Tryptophan defines this site: three of them, set among helices and a nearby loop, give a binder broad aromatic surfaces to cover. They belong to a MarR family winged helix-turn-helix transcriptional regulator from Ruegeria, one of a family of DNA-binding proteins that control transcription. The binder is a 90-residue minibinder. All structures and rankings here are computed, and no experiment stands behind them.

Target sequence: MTPTKEETDLWIALNLSHRRVHREMEHALASAGLPPLKWYDVLWAIEMAGAGGVRASKLKDWLLFEQSSLSRVLRSLIERGLVSESVCDVDKRAKTLKVTTEGAELRLKMWRIYGEQIHLHMKKVTDIESSGALLHALRSLLTQDEPIIRGSEK
Starting binder sequence: RRFLGGGSSFMLARLSTREGLKEFLEMKKEHYLEDLTPESKKAAKAEYDKLADELVKEAKGLNFDELQAAMADFVRKVDALVERAKRAEQ

Folding the sequences together gives this model.
């Protein structure tokens, strides 16, 4: 079966628009001296673990990151004092992660730019009368067999 | 696609729907309550479920700034719940 021209055009437009917007978000963060967007998600997930913190193995399940990518980001966050790491008294190999005050402040600073970029790029899409139908169609790609985002709204 | 290899928007995607938020809060329940005794967990689960249901209802119609604030408030309430339960065990 060969995809139709419309199917291939949609696939290409989706990929190129995402890559362009993502690249511009990364550039906006970098221009402000802020780290890559991957750090935002990791910081926020640890922050949402509460006062007790979270083990790295649980964090992987929550974020569904590739293991090697998560480990690299965590190492960078710990090195920069944005995430603290402590050893469990019962299991010395177990390490609990908590966001530091500096890490939480950095995440909020990143959100101001990240949120502005979402608005900047998505407003032109939401100004189009059919954007609700587009949103629905894009959400249909997230149903079935998707591990974490299984409950796309109907 | 299913996992955000680029990583940058996964938390936003996960929390952008009612079902995604409910699944996230259910997954986190065991994490938050794991240090409590079985007796304490029973009452704590009921209170957690009430807080989670309230958050899910509140989240409808929130923009993302408001959602982040609501999530932070939820975490503070759950931390307080767990702390009260731990003190009652002593």
């Amino acid at each position: 079966m060969t995809p139709t021209k419309e199917e291939t055009d949609l696939w290409i437009a989706l990929n190129l628009s995402h890559r362009r917007v993502h690249r511009e978000m990364e550039h906006a963060l970098a221009s402000a001296g802020l780290p890559p967007l991957k750090w935002y998600d990791v910081l926020w997930a640890i922050e949402m673990a509460g006062a007790g913190g979270v083990r790295a193995s649980k964090l992987k399940d929550w974020l569904l990151f590739e293991q090697s990518s998560l480990s690299r980001v965590l190492r960078s966050l710990i090195e920069r004092g944005l995430v603290s790491e402590s050893v469990c008294d019962v299991d010395k190999r177990a390490k609990t992660l908590k966001v530091t005050t500096e890490g939480a402040e950095l995440r909020l600073k990143m959100w101001r730019i990240y949120g502005e970029q979402i608005h900047l790029h998505m407003k032109k899409v939401t100004d189009i009368e059919s954007s609700g139908a587009l949103l629905h169609a894009l959400r249909s790609l997230l149903t079935q067999d998707e591990p974490i985002i299984r409950g796309s709204e109907k | 696609r299913r996992f955000l290899g680029g990583g940058s928007s996964f938390m936003l995607a996960r929390l952008s729907t009612r079902e995604g938020l409910k699944e996230f809060l259910e997954m986190k329940k065991e994490h938050y309550l794991e240090d409590l005794t079985p007796e304490s967990k029973k009452a704590a689960k009921a209170e957690y479920d009430k807080l989670a249901d309230e958050l899910v209802k509140e989240a409808k119609g929130l923009n993302f700034d408001e959602l982040q604030a609501a999530m932070a408030d939820f975490v503070r309430k759950v931390d307080a719940l767990v702390e009260r339960a731990k003190r009652a065990e002593q």

The tryptophans are the target's Trp44, Trp62 and Trp111. Around them lie polar and charged residues such as Tyr40, Asp41, Lys58 and Arg107, and a loop running from Gly50 to Val54. Each variant below is compared with the reference, meaning the best design so far. At first that is the starting binder.

Problem: Two replacements come together, Phe3→Leu and Glu34→Tyr. In the reference, Phe3 sits in the binder's first loop against the target's Leu64, and Glu34, on helix 2, forms a salt bridge with the target's Lys58. Can the pair be changed?

Solution: The variant ranks far worse, and the reference stands. The model finds no reliable placement for it, so there are no new contacts to read. One likely factor is that tyrosine carries no negative charge to pair with Lys58, though the two replacements are not separated.

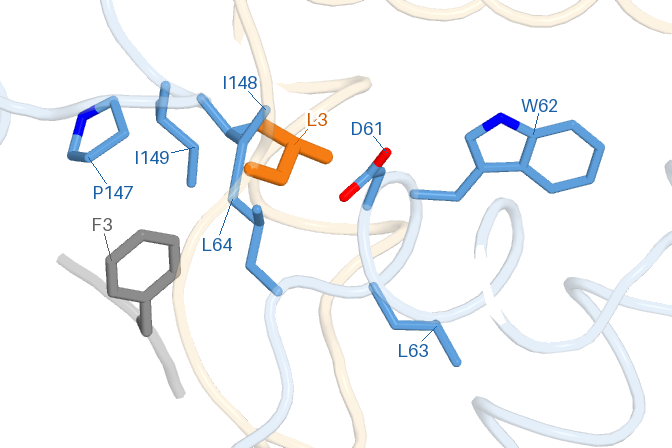
The binder's Phe3→Leu, with the old side chain in gray and the new one in orange, laid onto the earlier design's pose near the target's Trp62, Leu63, Leu64 and Pro147 in blue. The close-ups each come from a single predicted structure, whose polar contacts are dashed; the text goes by what most predictions agree on, which may be fewer bonds.

Problem: Consider Leu15→Val, Thr17→Tyr and Glu23→Trp. Leu15 packs against the target's Trp44, Thr17 only grazes Arg139, and Glu23 has no lasting contact. What do two large aromatics add at the edge?

Solution: Nothing the ranking registers: the variant is level with the reference, which stays. Val15 still covers Trp44, Tyr17 reaches the target's Arg139 and Leu142, and Trp23 rests on Ile149. The pose also shifts, and the contacts alone do not explain why the additions bring no gain.

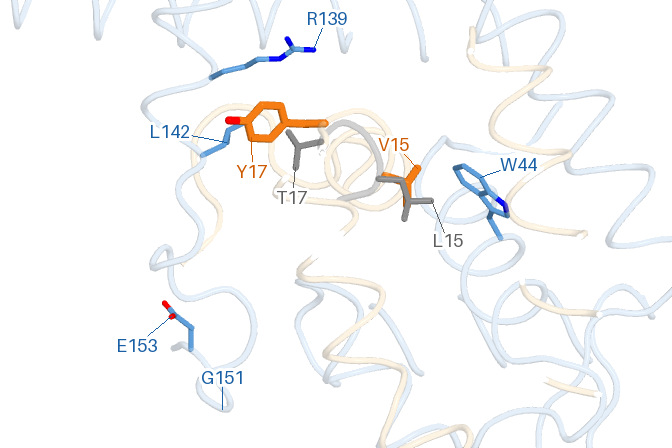
The binder's Thr17→Tyr and Leu15→Val, with the target's Trp44, Arg139 and Leu142.

Problem: Now Glu34→Arg is paired with Gln68→Tyr. Glu34 bridges to Lys58. Gln68, on helix 4, hydrogen-bonds to the target's Tyr40 and Arg107 and packs on Trp44 and Trp111. How does the variant compare?

Solution: It is predicted to impair binding, so neither replacement is kept. Arg34 now hydrogen-bonds to the backbone of Gly52 and Gly53. Tyr68 keeps Trp44 and Arg107 but exchanges Tyr40 for Glu47 and loses Trp111. Arginine shares Lys58's positive charge, which probably disfavors it at position 34; the share owed to Tyr68 is unknown.

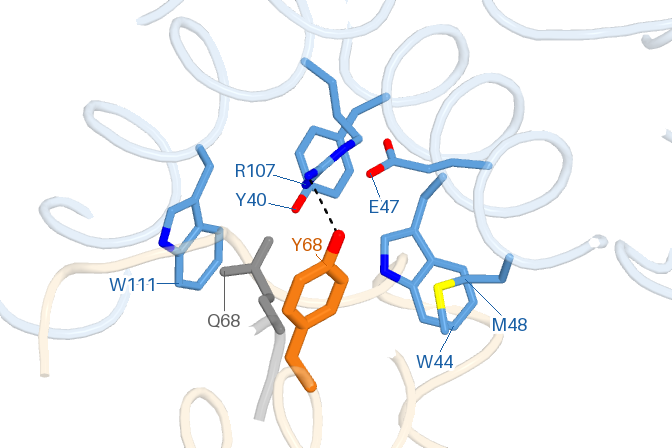
The binder's Gln68→Tyr, among the target's Tyr40, Trp44, Glu47, Arg107 and Trp111.

Problem: At the start of helix 1, Phe10→Gln and Met11→Phe are made together. Phe10 packs on the target's Leu64, while Met11 just brushes Ala45 and Leu63. Does moving the aromatic ring one place along matter?

Solution: The two designs rank about the same, and the reference is retained. In a shifted pose, Gln10 makes a backbone hydrogen bond to Asp41, and Phe11 packs on Asp41, Trp44, Ala45 and Leu63. The new hydrophobic contact at 11 may offset the one given up at 10.

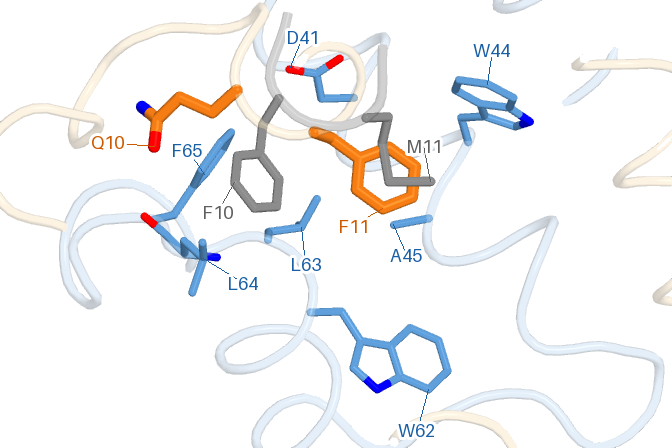
The binder's Met11→Phe and Phe10→Gln, beside the target's Asp41, Trp44, Leu63 and Leu64.

Problem: Phe10→Gly removes a whole side chain from the Leu64 contact, and Asp65→Ser shortens a helix 4 residue that hydrogen-bonds to the target's Trp111. What follows?

Solution: No clear change in rank, and the reference remains. Gly10 makes a backbone hydrogen bond to Asp41, and Ser65 keeps the bond to Trp111, as a small polar side chain plausibly can. The pose moves, and Gln68 no longer packs on Trp111.

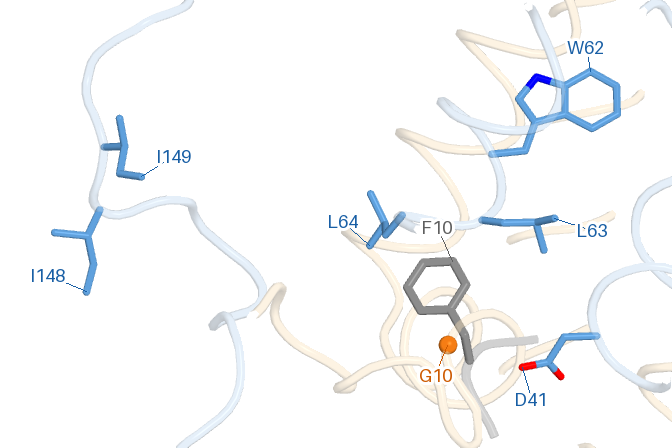
The binder's Phe10→Gly, near the target's Asp41, Leu63 and Leu64.

Problem: Take Gly7→Asp with Asp79→Val. Gly7 lightly touches the target's Asp41 and Phe65. Asp79, on helix 4, packs on Gly50 and Ala51 and hydrogen-bonds to the backbone of Ala51. Are both sites open to change?

Solution: Not as a pair: the variant ranks far worse and is dropped. No dependable pose emerges, so its contacts cannot be compared. Valine has no polar group with which to replace Asp79's hydrogen bond, and a new negative charge near Asp41 may also hurt; the trial cannot apportion the loss.

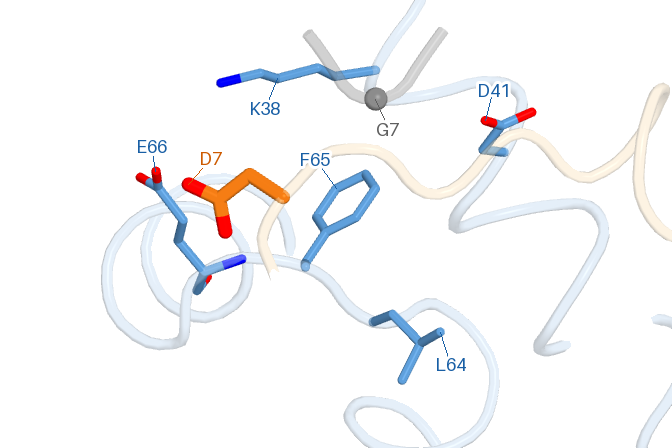
The binder's Gly7→Asp, laid onto the earlier design's pose beside the target's Lys38, Asp41 and Phe65.

Problem: Met11→Leu is a modest change at a lightly touching position. Leu15→Arg, made with it, puts a charge where leucine packs on the target's Trp44. What is the combined result?

Solution: Binding is predicted to be strongly impaired, and the reference is unchanged. The model again gives no trustworthy pose. A likely reason is that charged arginine suits the hydrophobic surface of Trp44 less well than leucine, but Met11→Leu cannot be cleared.

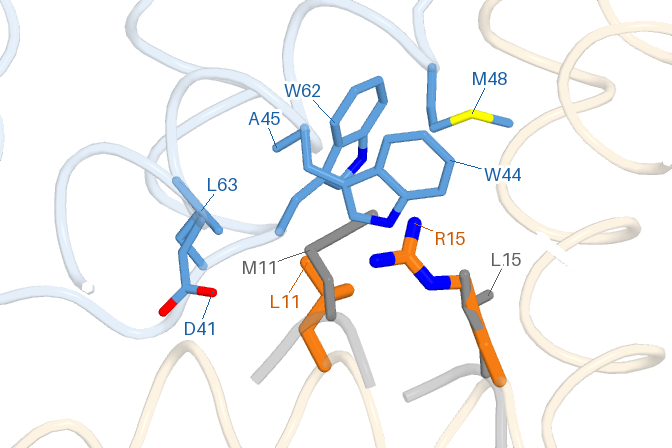
The binder's Met11→Leu and Leu15→Arg, around the target's Trp44, Ala45, Met48 and Leu63.

Problem: Phe10→Leu and Phe64→Leu trade two rings for smaller hydrophobic groups. Phe10 packs on the target's Leu64, and Phe64 on its Trp111. Are the rings needed?

Solution: Apparently not, since the variant ranks about equal; the reference holds its place. Leu10 merely skims Asp41, yet Leu64 still packs on Trp111. As the pose adjusts, the binder's Leu15 gains Met48, Asp65 packs on Trp111, and Met71 reaches Trp44, which may compensate.

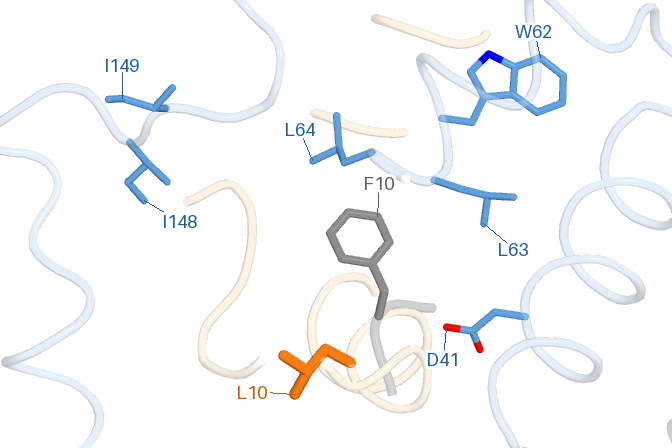
The binder's Phe10→Leu, with the target's Asp41, Leu63 and Leu64.

Problem: Arg1→Met alters a residue without steady target contact, while Phe10→Tyr adds a hydroxyl to the ring packed on Leu64. Does the pair shift the ranking?

Solution: Hardly at all, and the reference is kept. Met1 remains without lasting contact. Tyr10 keeps Leu64, adds Phe65 and makes a backbone hydrogen bond to Asp41 in a shifted pose. Tyrosine probably serves as a near-equivalent aromatic here.

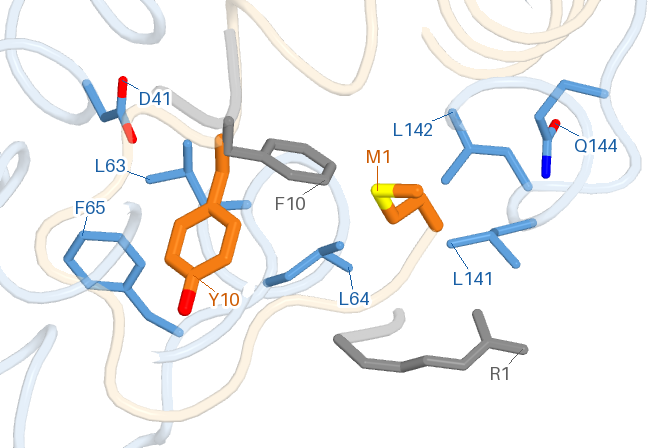
The binder's Phe10→Tyr and Arg1→Met, near the target's Asp41, Leu64 and Phe65.

Problem: Glu23→Lys and Lys45→Ser fall on helices 2 and 3, at positions with no steady target contact. Can replacements there make a difference?

Solution: Yes: the variant ranks better, and both replacements carry forward into a new reference. Neither Lys23 nor Ser45 gains a steady contact, although the pose shifts. The contacts do not explain the improvement, nor show which replacement matters.

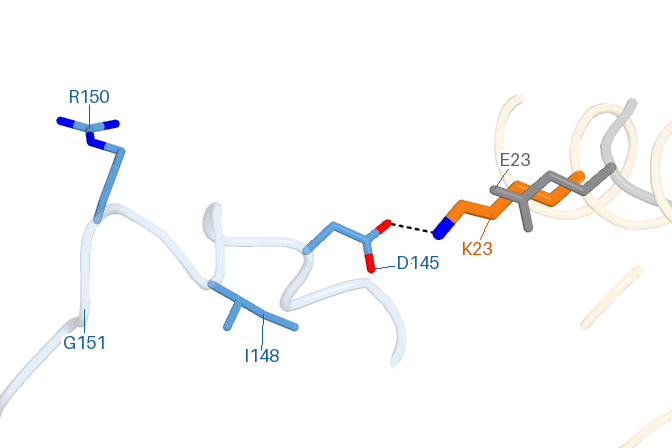
The binder's Glu23→Lys, with the target's Asp145, Ile148 and Arg150.

Problem: Three replacements follow: Ser8→Pro, Ser9→His and Phe64→Met. In the current reference, Ser8 packs on the target's Tyr114, Ser9 has no steady contact, and Phe64 covers Trp111. What happens to the loop and helix 4?

Solution: This variant is predicted to improve binding and becomes the reference with all three changes. Pro8 packs on His22 and Leu37. His9 packs on and hydrogen-bonds to Tyr114, and makes a backbone hydrogen bond to Asp41, as does the binder's Phe10. Met64 stays on Trp111. Histidine, both aromatic and polar, plausibly suits Tyr114, but the gain belongs to the trio.

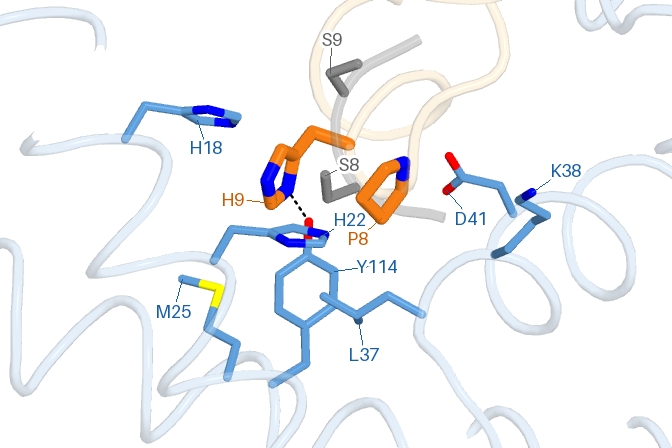
The binder's Ser8→Pro and Ser9→His, beside the target's His22, Leu37, Asp41 and Tyr114.

Problem: His9→Ser now returns that position to serine, alongside Ala72→Ser on helix 4, where alanine has no steady contact. How much rests on His9's bonds to Asp41 and Tyr114?

Solution: Little that this comparison can detect, as the ranking is about the same and the reference keeps His9. Ser9 still packs on Tyr114 but loses both hydrogen bonds, while Ser72 grazes Glu47 and Met48. The surviving contact with Tyr114 may soften the loss.

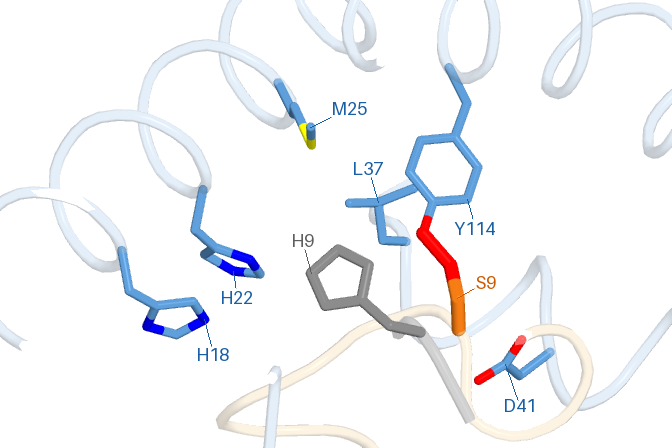
The binder's His9→Ser, near the target's His22, Leu37, Asp41 and Tyr114.

Problem: Leu15→Val, Gln68→His and Val75→Thr touch three contact positions at once. Leu15 packs on Trp44; Gln68 packs on Trp44 and Trp111 and hydrogen-bonds to Arg107; Val75 packs on Met48. Do these close relatives suffice?

Solution: Together they rank far worse, and none is adopted. Val15 loses steady contact, and Thr75 only skims Glu47, Met48 and Gly50. His68 keeps both tryptophans but bonds to Tyr40 instead of Arg107. Binder Met11 gains Met48. Reduced hydrophobic contact is a reasonable suspect, with no single culprit identified.

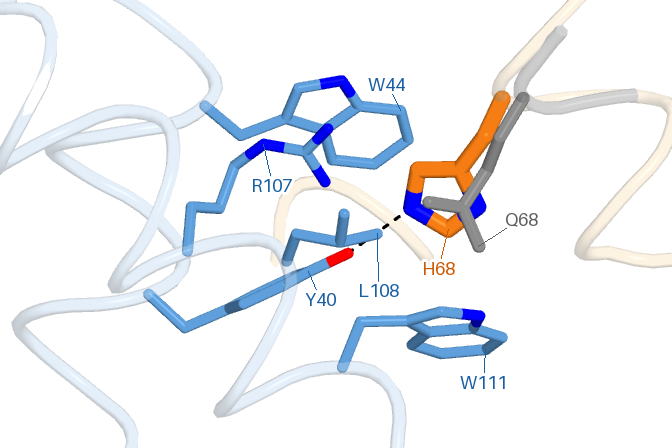
The binder's Gln68→His, among the target's Tyr40, Trp44, Arg107 and Trp111.

Problem: Lys28→Leu, on helix 2, is joined by Thr37→Lys in a loop away from the target. Lys28 packs on Trp62 and hydrogen-bonds to the backbone of Met48. Is a hydrophobic side chain a fair exchange?

Solution: The pair ranks better and is carried forward in a new reference. Leu28 packs on both Met48 and Trp62; Lys37 still touches nothing steadily. The binder's Tyr32 gains hydrogen bonds to the backbone of Ala49 and Gly50, and Met11 gains a backbone bond to Asp41, while His9 loses its own. Leucine likely suits these hydrophobic neighbors, though Lys37 may contribute.

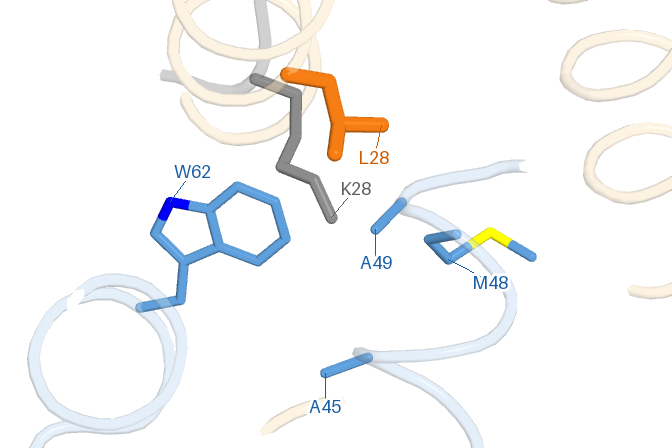
The binder's Lys28→Leu, with the target's Met48, Ala49 and Trp62.

Problem: Gly5→Ile, Thr17→Ile and Asp79→Phe all add hydrophobic bulk. Gly5 brushes the target's Leu63 and Leu64, Thr17 has no steady contact, and Asp79 packs on Gly50 and Ala51 and bonds to the backbone of Ala51. Does the extra bulk pay?

Solution: The variant ranks far worse, leaving the reference intact. Ile5 packs on Trp44 and Phe79 on Ala51 and Gly52, but Ile17 finds nothing. The hydrogen bond at 79 disappears, as do Gly6's backbone bond to Leu63, Pro8's packing on Leu37 and Phe10's backbone bond to Asp41. Bulk in place of glycine may disturb the loop, but the causes remain entangled.

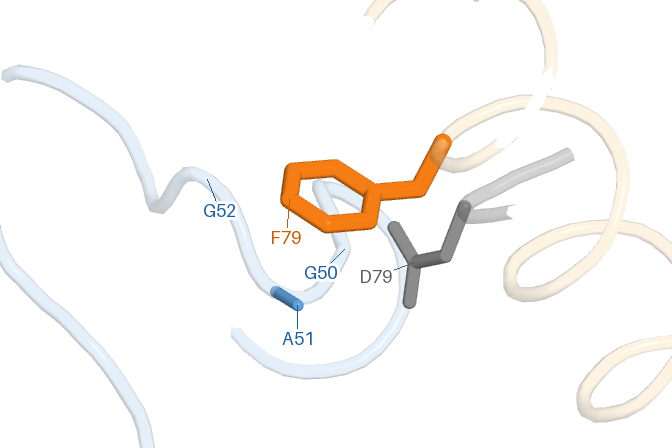
The binder's Asp79→Phe, at the target's Gly50, Ala51 and Gly52.

Problem: Phe10→Gly, Arg14→Ala and Tyr32→His make three side chains smaller. Phe10 packs on Leu63 and Leu64 and makes a backbone bond to Asp41; Arg14 hydrogen-bonds to the backbone of Trp62; Tyr32 packs on Ala49 and Gly50 and bonds to the backbone of Met48, Ala49 and Gly50. What is the cost?

Solution: No clear one: the ranking is about the same, and the reference stays. Gly10 grazes Asp41 and Trp44, Ala14 packs on Trp44, and His32 keeps Ala49 and the bond to Met48. Elsewhere contacts are both lost and gained, with the binder's Met11 moving to Tyr40 and Trp111 and Phe24 to Trp44. That rearrangement may balance the losses.

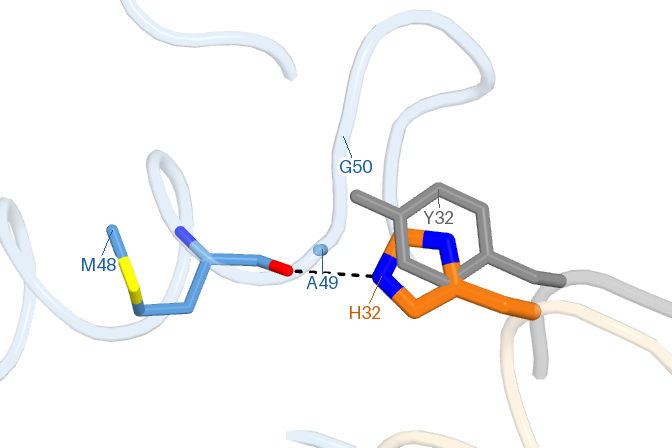
The binder's Tyr32→His, beside the target's Met48, Ala49 and Gly50.

Problem: Leu12→Ile, Arg14→Lys and His31→Lys remain to be weighed. Leu12 packs on Trp111 and Tyr114, and Arg14 bonds to the backbone of Trp62. His31 bonds to the backbone of Ala49 and Gly53 and packs on Ala49, Val54 and Trp62. Are these substitutes adequate?

Solution: The trio is predicted to impair binding severely and is rejected. With no reliable pose, the new contacts are unknown. Lysine lacks histidine's aromatic ring, a possible handicap beside Trp62, but the other two replacements may share the blame.

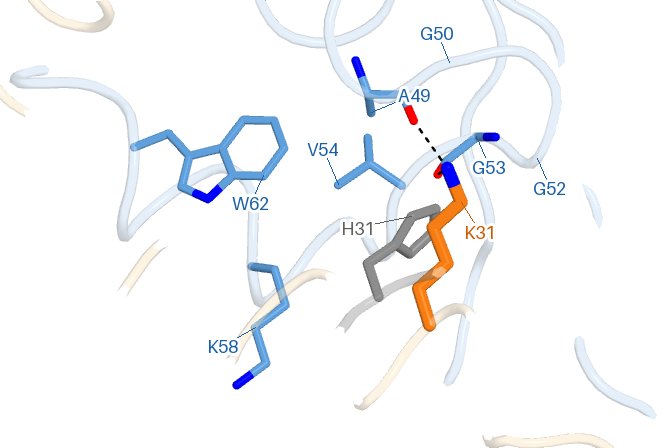
The binder's His31→Lys, near the target's Ala49, Gly53, Val54 and Trp62.

The best design is therefore the last reference, carrying Ser8→Pro, Ser9→His, Glu23→Lys, Lys28→Leu, Thr37→Lys, Lys45→Ser and Phe64→Met. It ranks far better than the starting binder.

Final binder sequence: RRFLGGGPHFMLARLSTREGLKKFLEMLKEHYLEDLKPESKKAASAEYDKLADELVKEAKGLNMDELQAAMADFVRKVDALVERAKRAEQ

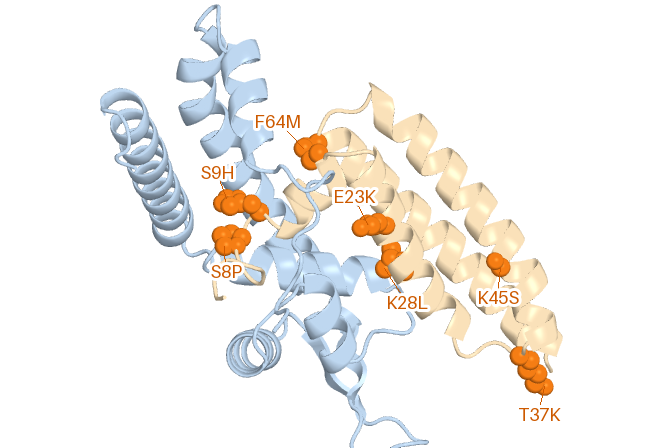
The whole final complex, with the target in pale blue, the binder in pale orange, and the side chains that differ from the start as orange spheres.

What does this target want from a binder? The predictions favor hydrophobic side chains over its tryptophans: leucine at 12 and 15, leucine at 28 against Met48 and Trp62, and a hydrophobic residue at 64, where phenylalanine, leucine and methionine all keep Trp111. Valine at 15 ranks level in one combination and far worse in another, so leucine is the safer choice. Polar groups matter between these patches. Glutamate at 34 matches Lys58, glutamine at 68 joins the tryptophans to Tyr40 and Arg107, and aspartate at 79 holds the Gly50–Ala51 loop; every variant replacing any of these ranks worse, though always with other changes present. Histidine at 31 appears well suited to its loop and Trp62, on similarly mixed evidence. Positions 10, 9 and 32 look more forgiving, and proline at 8 belongs to a successful trio without being tested alone. The predictions advise against positive charge at 34 or over Trp44, against losing the polar group at 79, and against assuming that extra contacts at the edge will help.